# Shaping an antibody Fv against a DUF7768 domain-containing protein

The target was a DUF7768 domain-containing protein from Pseudomonadota: MLEEAEDRVARAAIEGRQMRAGGTVISCLPKPYHDSRKPLVILESPYGGNVARNTEYARACLLDCLRRGEAPIASHLLHTQVLDDMRPDERELGIEAGLAWYRVAEKCVVYEDFGMSRGMAEGTARARSYGVPVEYRRLEGWRVAA

The starting antibody Fv, numbered sequentially along each chain, was: VH: QVQLQESGPGLVKPSETLSLTCTVSGFSFSFVAVHWVRQAPGKGLEWLGVILAGGRTNYNTPFTSRLTISVDTSKNQFSLKLSSVTAADTAVYYCARIYGAGFDHWGQGTLVTVSS VL: EIVLTQSPDFQSVTPKEKVTITCRASQSVYYILHWYQQKPDQSPKLLIKHASTLESGIPSRFSGSGSGTDFTLTINSLEAEDAATYYCQQQWDTPFTFGQGTKLEIK

Structure prediction before any mutation:
């Protein structure tokens, strides 16, 4: 049975009114009571192929997001630590979990120092399909090895 | 069990507003987007726009001044309003979902004819 | 916007033959290109997603290939039920766009 979970925080923010009974958020105004909220961003970078290089690159991209004051999520660094992407059932589980971030992300940031891999293209297109703006980036000091 | 169904008047007079509803079931609004696509008789498919669970919309450029897509999550309903219609807006209107890749489920479509 | 141009517009084909339909994008859409089948008075039906991945429930005689700007839909042994109009569609960038369609008829 699919869980039809609606994010109570996102719904409350959309309506700009008191949240439904039973949630942990009592009132959601259009403006949060703190202007210091960090934008949630989905981070796209390559993973498959040269996994060691791509993991090191992804960590550098993650640090770049943090230094920009963003709250990045890199599901390809998190889910692959516990799920085997080569198993269809575990791959599907990782993809479904990652889709939830599109409800709350303010943008998708794509690091293209190594070009656009198939997985990155799929994630970028998904972001656009869910109305999440896409921003392209390169790390200034990162060199692409031949 | 994914189902989408369009409903609304089949005839609309020129200059008035076309109004359609898409009733959905069998999937979570949190993970998918519902889009509107139309097809004029004997013609190809034209994407109109999308609304997300967060209320953000994206409309095809020619329609930005006339199109409103909205959602009522308590009723599992998406709505399309197209103002100032002309005969060129005569088409079958579909709602369809994307679950990651491609329009994998479509409503049956509803023909809207714009005529005096 | 990204223009998709299909070829041919129309094709009359003998049953059991191999059919090839092409789709050319005006700029790279990477692998984010989908194929649909539409029969008269029916909704479109997704056949192929991401250039080459067969949608569940679609017969294995359908296949897709390509990336970037050039894509191909192949039907490896045409059956009578495959008479329909076929569309490619890109999901790389908004506005999402469809090719103009390719109508297949039998004989």
């Amino acid at each position: 049975m699919l869980e039809e979970a609606e994010d109570r925080v996102a719904r409350a923010a959309i309506e700009g009114r008191q949240m439904r009974a039973g949630g942990t958020v009592i009132s959601c105004l259009p403006k949060p009571y703190h202007d210091s909220r960090k934008p949630l961003v989905i981070l796209e970078s390559p993973y498959g192929g040269n996994v060691a290089r791509n993991t090191e690159y992804a960590r550098a991209c993650l640090l770049d997001c943090l230094r920009r004051g963003e709250a990045p999520i890199a599901s390809h660094l998190l889910h692959t630590q516990v799920l085997d992407d080569m198993r269809p059932d575990e791959r599907e589980l990782g993809i479904e979990a990652g889709l939830a971030w599109y409800r709350v992300a303010e943008k998708c940031v794509v690091y293209e120092d190594f070009g656009m891999s198939r997985g990155m293209a799929e994630g970028t297109a998904r972001a656009r399909s869910y109305g999440v703006p896409v921003e392209y980036r390169r790390l200034e000091g990162w060199r692409v090895a031949a | 069990q994914v189902q989408l169904q369009e409903s609304g008047p089949g005839l609309v007079k020129p200059s008035e507003t076309l109004s359609l509803t898409c009733t959905v079931s069998g999937f979570s609004f949190s993970f998918v987007a519902v889009h509107w696509v139309r097809q004029a008789p004997g013609k190809g498919l034209e994407w109109l726009g999308v609304i997300l669970a967060g209320g953000r919309t994206n409309y095809n450029t020619p329609f930005t001044s006339r199109l409103t897509i909205s959602v009522d999550t308590s009723k599992n309903q998406f709505s399309l309003k197209l103002s100032s219609v002309t005969a060129a807006d005569t088409a079958v209107y579909y709602c369809a979902r994307i679950y990651g890749a491609g329009f994998d489920h479509w409503g049956q479509g509803t023909l809207v004819t714009v005529s005096s | 916007e990204i223009v998709l141009t299909q070829s041919p517009d129309f094709q009359s084909v003998t049953p059991k033959e191999k059919v090839t339909i092409t789709c050319r994008a005006s700029q790279s859409v990477y692998y984010i290109l989908h194929w649909y089948q539409q029969k008269p008075d029916q909704s479109p039906k997704l056949l192929i997603k991401h250039a080459s991945t067969l949608e569940s429930g679609i017969p294995s005689r359908f296949s897709g290939s390509g990336s970037g700007t050039d894509f191909t839909l192949t039907i490896n042994s045409l059956e009578a039920e495959d008479a329909a109009t076929y569309y490619c569609q890109q999901q790389w960038d908004t506005p999402f766009t469809f090719g103009q369609g390719t109508k297949l008829e039998i004989k």

All structures and effects on binding were computed predictions, with no experimental testing.

## Light-chain loops near target Glu122 and Ser129

The first mutant combined light-chain Y31H and F96Y. In the starting design, light-chain Tyr31 rested against target Arg118, and light-chain Phe96 against target Ser129.

The predicted effect was strongly positive, and this mutant became the incumbent, the design on which further mutations were made. Light-chain His31 kept the Arg118 contact and also reached target Glu122, forming a hydrogen bond, while light-chain Tyr96 only grazed target Arg128 and Ser129. Elsewhere, heavy-chain Arg56 gained a hydrogen bond to the target, and light-chain His50 and Gln91 lost theirs. Histidine's compact ring may have placed a hydrogen-bond donor at a better distance from the glutamate, although this mutant alone could not separate the two mutations.

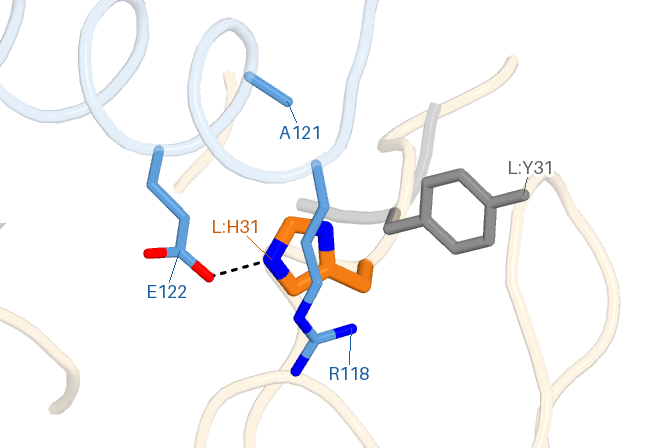
Light-chain Y31H is shown with the old side chain in gray, the new one in orange, and target Arg118, Ala121 and Glu122 in blue. Each close-up shows one of several predicted models, with close polar atoms joined by dashes; the description keeps to bonds found in a majority of the models.

## CDR-H1 and CDR-L1 against the target's helices

Next came heavy-chain F31D with light-chain I32R. Heavy-chain Phe31 lay against target Arg103, while light-chain Ile32 covered target Ala121, Glu122 and Ala125 on one face of a helix.

This pair had a large negative predicted effect and was dropped. The mutant could not be placed reliably on the target, so its contacts were unknown. A long, charged arginine may have fitted poorly over the small alanines, even with a glutamate nearby, but the heavy-chain aspartate could also have been responsible.

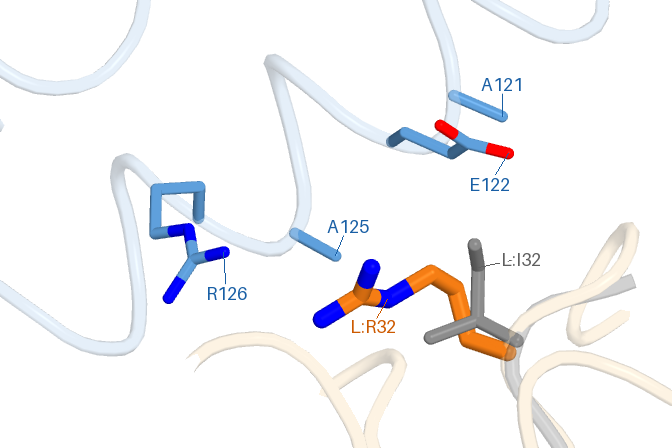
Light-chain I32R is overlaid on the incumbent's pose beside target Ala121, Glu122, Ala125 and Arg126.

Light-chain Y30W and I32V were then tried together. Light-chain Tyr30 touched target Met116 and Ala121, next to the patch beneath light-chain Ile32.

The predicted effect was sharply negative, and the incumbent stayed. No trustworthy model of the complex emerged. Tryptophan's larger ring might have crowded the surface near Met116, or the shorter valine might have left the helix less well covered.

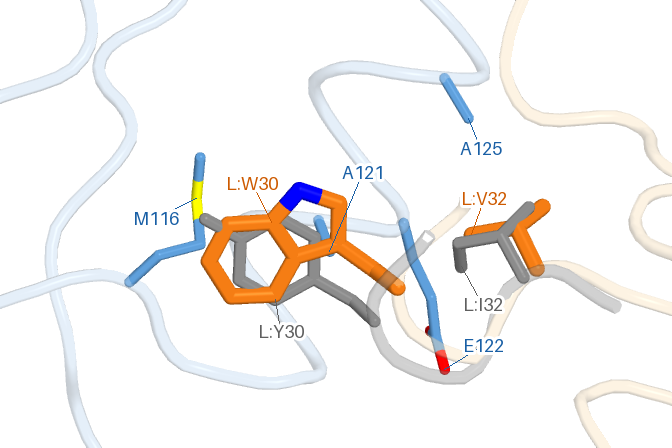
Light-chain Y30W and I32V appear with target Met116, Ala121, Glu122 and Ala125.

## CDR-L3 and CDR-L2 along the helix

Light-chain Y96F restored the starting residue at a position where tyrosine only brushed target Arg128 and Ser129.

The predicted effect was neutral, so the incumbent kept Tyr96. Phenylalanine sat more closely against both target residues, and some heavy-chain contacts shifted, without a net benefit. Since either ring served here, the first mutant's predicted gain appeared to come mainly from light-chain His31.

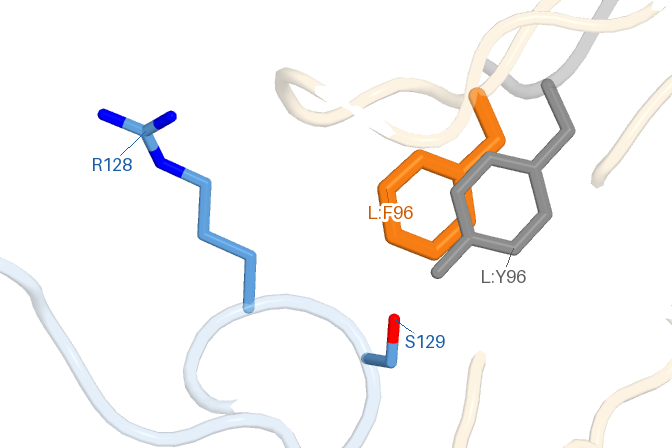
Light-chain Y96F is shown beside target Arg128 and Ser129.

Another mutant introduced light-chain H50D and Q91D. Light-chain His50 leaned on target Glu122, and light-chain Gln91 made only glancing contact with target Ala125 and Ser129.

A strongly negative predicted effect ruled this pair out. With no dependable bound arrangement to inspect, the reason remained a guess. An aspartate at light-chain position 50 could have repelled Glu122, while one at position 91 could have buried a charge without a partner.

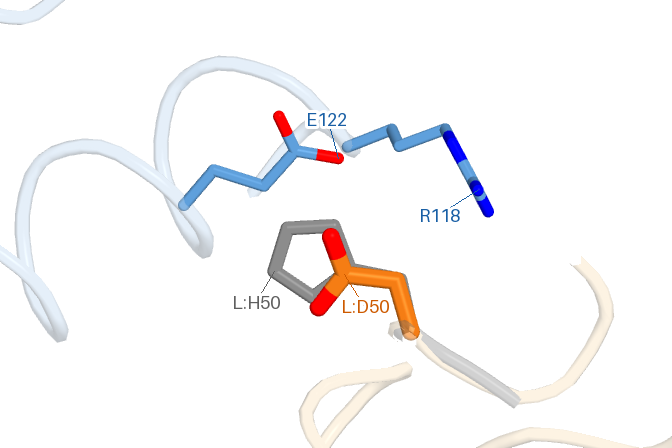
Light-chain H50D is superimposed on the incumbent's pose near target Arg118 and Glu122.

## Position 99 in CDR-H3

Heavy-chain Y99H changed a tyrosine that had no consistent contact with the target in the incumbent.

Predicted binding was essentially unchanged, and the mutation was not kept. Histidine found no lasting partner either, which probably explained why exchanging the rings mattered so little.

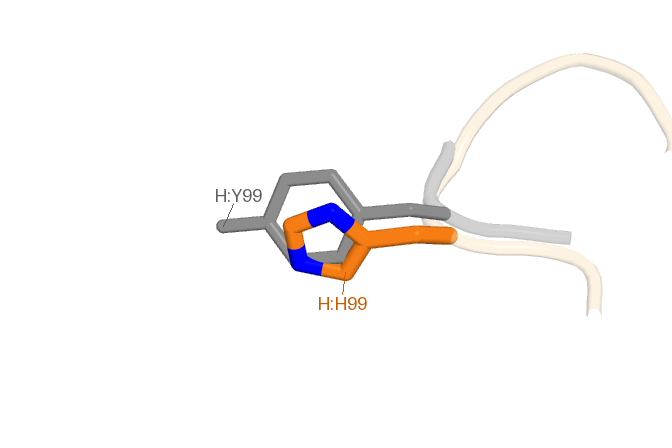
Heavy-chain Y99H is shown with no target residue near enough to draw.

Heavy-chain Y99E replaced the same unengaged tyrosine with a negatively charged side chain.

Here too the predicted effect was negligible, and Tyr99 remained. The glutamate skimmed target Arg126 and Tyr130, while heavy-chain Arg56 stopped packing against target Gly131. No salt bridge to Arg126 appeared, suggesting that merely bringing opposite charges near each other was not enough.

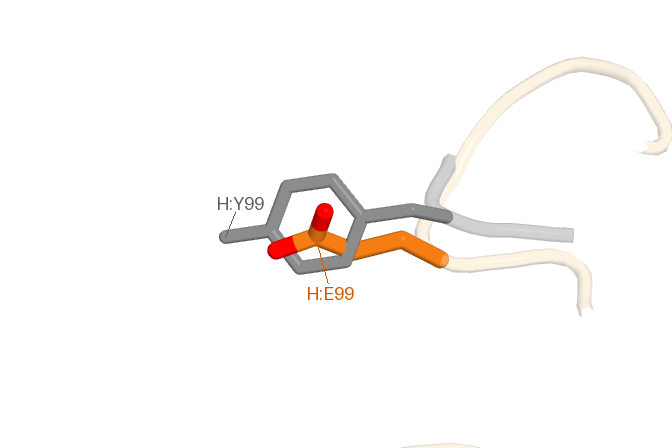
Heavy-chain Y99E is shown without target residues, none being within drawing range.

## Ring side chains on both sides of the interface

Heavy-chain F31N was paired with light-chain H31Y. Heavy-chain Phe31 contacted target Arg103, while light-chain His31 touched target Arg118 and hydrogen-bonded to target Glu122.

The predicted effect was negative, leaving the incumbent in place. Heavy-chain Asn31 formed a hydrogen bond to Arg103 and a backbone hydrogen bond to target Tyr130, and heavy-chain Ser30 and light-chain His50 gained hydrogen bonds too. Light-chain Tyr31, however, retained only the Arg118 contact. Losing the link between His31 and Glu122 plausibly outweighed the additions, in line with the earlier evidence for that histidine.

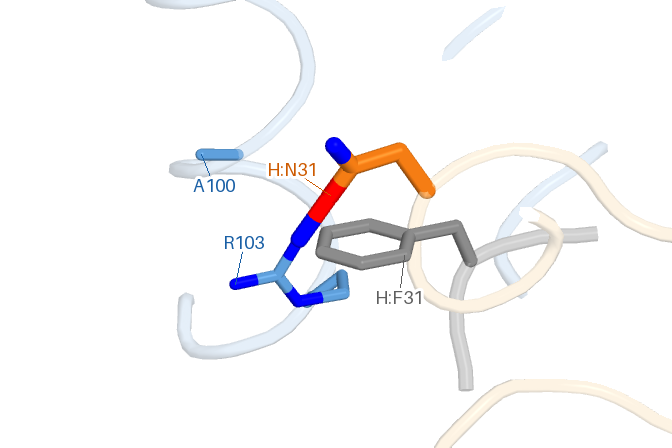
Heavy-chain F31N appears next to target Ala100 and Arg103.

The following mutant combined light-chain H31Y and W92Y. Besides replacing the histidine at target Glu122, it changed a tryptophan that spread across target Ala121, Thr124 and Arg128 and made a backbone hydrogen bond to that arginine.

The prediction was strongly negative, and neither mutation was retained. The modelled complex was too uncertain to read. Tyrosine may have covered less of the helix than tryptophan did, compounding the loss of the histidine, but W92Y was never tested alone.

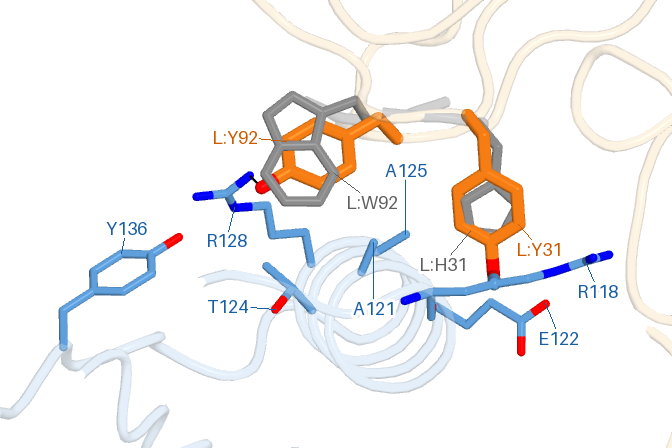
Light-chain W92Y and H31Y are drawn with target residues including Arg118, Ala121, Glu122, Thr124 and Arg128.

Light-chain H31F and Y96L revisited the histidine beside target Arg118 and Glu122 and the tyrosine at the edge of target Arg128 and Ser129.

Together they had a large negative predicted effect, so the incumbent held. No reliable binding geometry was found. Phenylalanine's side chain could not have hydrogen-bonded to Glu122, a likely cost. Leucine also removed the aromatic ring shared by both tolerated residues at light-chain position 96, which may have added to it.

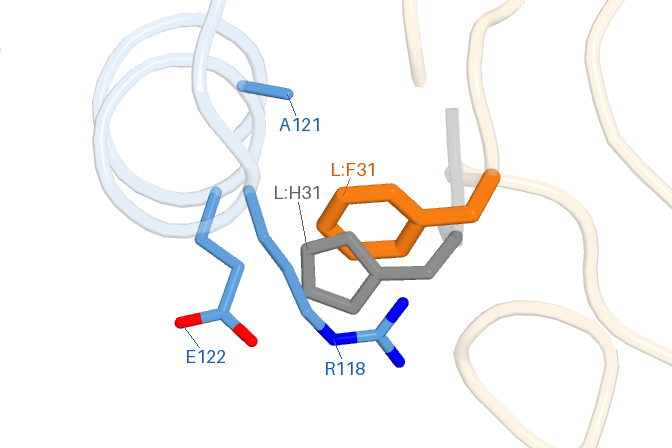
Light-chain H31F is shown with target Arg118, Ala121 and Glu122.

## Heavy-chain loops around target Leu99 and Arg103

Heavy-chain F31N was next combined with heavy-chain G100L. Phe31 rested on target Arg103, whereas Gly100 made no persistent contact with the target.

The predicted effect was positive, and both mutations joined light-chain Y31H and F96Y in a new incumbent. Heavy-chain Asn31 again formed hydrogen bonds with target Arg103 and Tyr130, and heavy-chain Leu100 settled against target Ile95 and Leu99. Heavy-chain Tyr99 now reached Leu99 as well, and heavy-chain Ser30 engaged Arg103. Leucine probably helped by covering a hydrophobic patch that glycine could not reach, though neither mutation was tested separately.

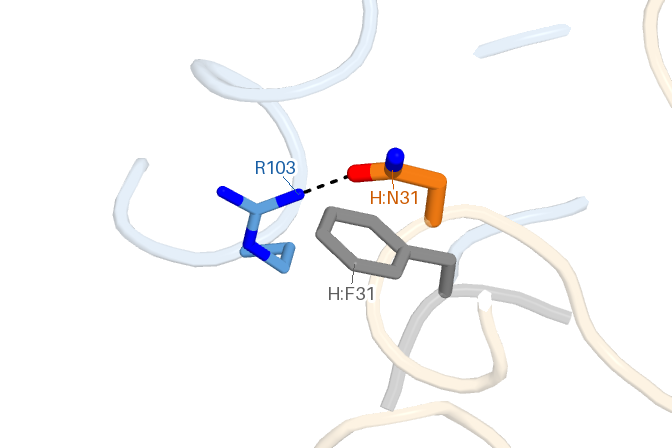
Heavy-chain F31N is shown beside target Arg103.

On this background came heavy-chain S30D and R56L. Ser30 lay against target Arg103 and made a backbone hydrogen bond to it, while Arg56 hydrogen-bonded to the backbone of target Gly131.

The pair was negative in its predicted effect and was set aside. Heavy-chain Asp30 kept the backbone bond but lost the packing, and it formed no salt bridge with Arg103. Heavy-chain Leu56 touched Gly131 without a hydrogen bond, and light-chain Tyr96 lost its packing against target Ser129. Either an unpaired charge or the loss of arginine's long polar reach could have accounted for the decline.

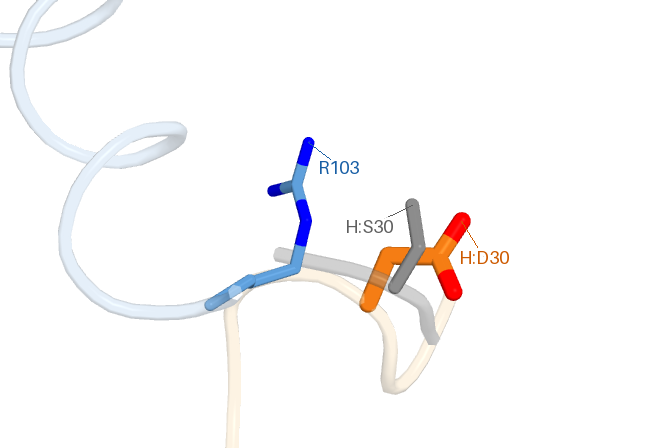
Heavy-chain S30D appears alongside target Arg103.

## CDR-L1 at target Ala121 and Ala125

Light-chain I32V, this time alone, shortened the side chain covering target Ala121, Glu122 and Ala125.

The predicted effect was neutral, and the incumbent retained isoleucine. Valine still touched both alanines but no longer reached Glu122, so a small branched hydrophobic residue seemed sufficient. This pointed toward light-chain Y30W as the likelier problem in the earlier pairing with I32V, although the heavy chain had changed in between.

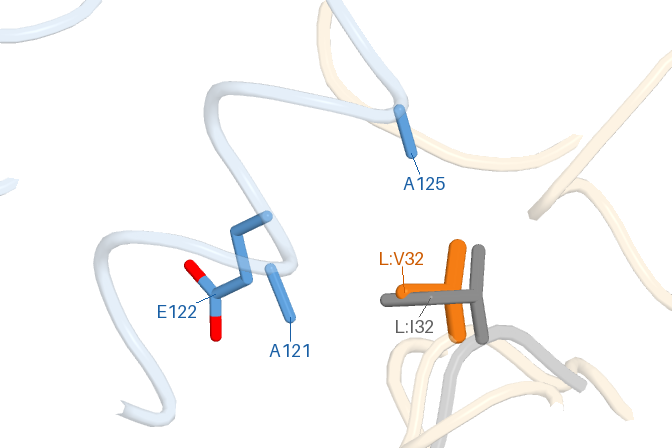
Light-chain I32V is drawn against target Ala121, Glu122 and Ala125.

## CDR-H2 near target Tyr130

Heavy-chain L52N put a polar side chain of similar size in place of a leucine that rested on target Tyr130.

A positive predicted effect made this mutant the incumbent. Heavy-chain Asn52 hydrogen-bonded to the backbones of target Tyr102 and Tyr130. Both lay near helix ends, where backbone groups often lack partners, so an amide may have satisfied groups that leucine could not. The surroundings also rearranged, which may have contributed. Heavy-chain Asn31 traded its bonds to target Arg103 and Tyr130 for bonds to target Glu96 and contact with target Leu99, while heavy-chain Arg56 lost its bond to target Gly131.

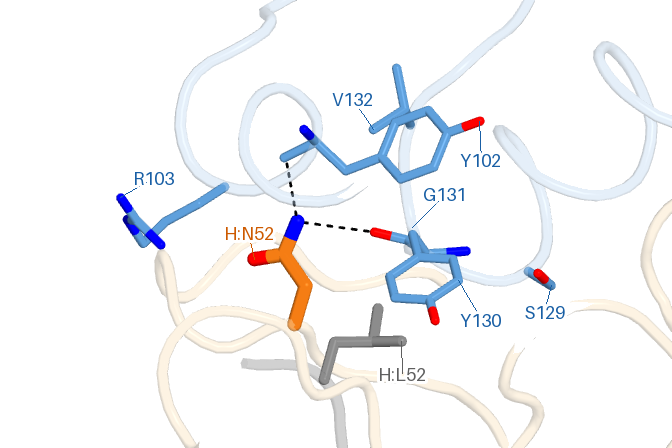
Heavy-chain L52N is shown among target Tyr102, Arg103, Ser129, Tyr130, Gly131 and Val132.

## The whole interface

The best design overall carried heavy-chain F31N, L52N and G100L with light-chain Y31H and F96Y: VH: QVQLQESGPGLVKPSETLSLTCTVSGFSFSNVAVHWVRQAPGKGLEWLGVINAGGRTNYNTPFTSRLTISVDTSKNQFSLKLSSVTAADTAVYYCARIYLAGFDHWGQGTLVTVSS VL: EIVLTQSPDFQSVTPKEKVTITCRASQSVYHILHWYQQKPDQSPKLLIKHASTLESGIPSRFSGSGSGTDFTLTINSLEAEDAATYYCQQQWDTPYTFGQGTKLEIK

Its interface was modelled with confidence, and the combined predicted effect relative to the start was strongly positive.

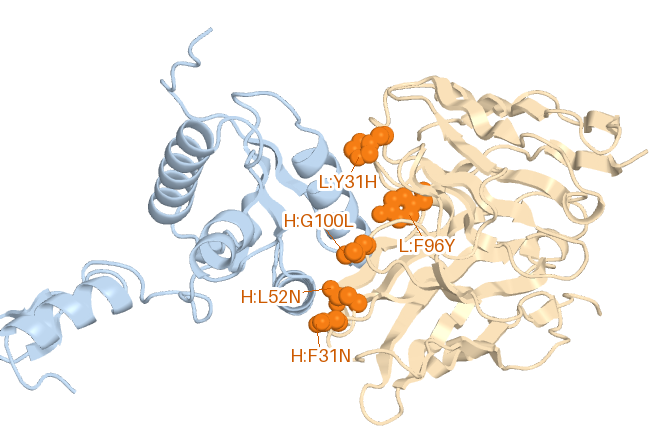
The final complex is shown with the target in pale blue, the binder in pale orange, and side chains that differ from the start as orange spheres.

On the light-chain side, the predictions favored histidine at position 31 as a hydrogen-bond partner for target Glu122, and isoleucine or valine at position 32 over target Ala121 and Ala125. Light-chain Tyr30 and Trp92 covered the surface around target Met116 and Ala121, light-chain Asp93 formed a salt bridge with target Arg128, and light-chain position 96 accepted tyrosine or phenylalanine.

On the heavy-chain side, they favored asparagine at position 52 to meet the target's backbone, and the combination of asparagine at position 31 with leucine at position 100, the latter against target Ile95 and Leu99. Heavy-chain position 99 was tolerant when tested, but its tyrosine later engaged target Glu96 and Leu99, so that freedom may not have lasted.

The warnings were less certain because they came from paired mutations. The predictions disfavored mutants that gave up light-chain His31, changed the rings at light-chain positions 30 or 92, added charge at light-chain positions 32, 50 or 91, or replaced heavy-chain Ser30 and Arg56 together. Overall, they favored close hydrophobic cover on the target's helices and compact, neutral hydrogen-bonding side chains beside its polar groups.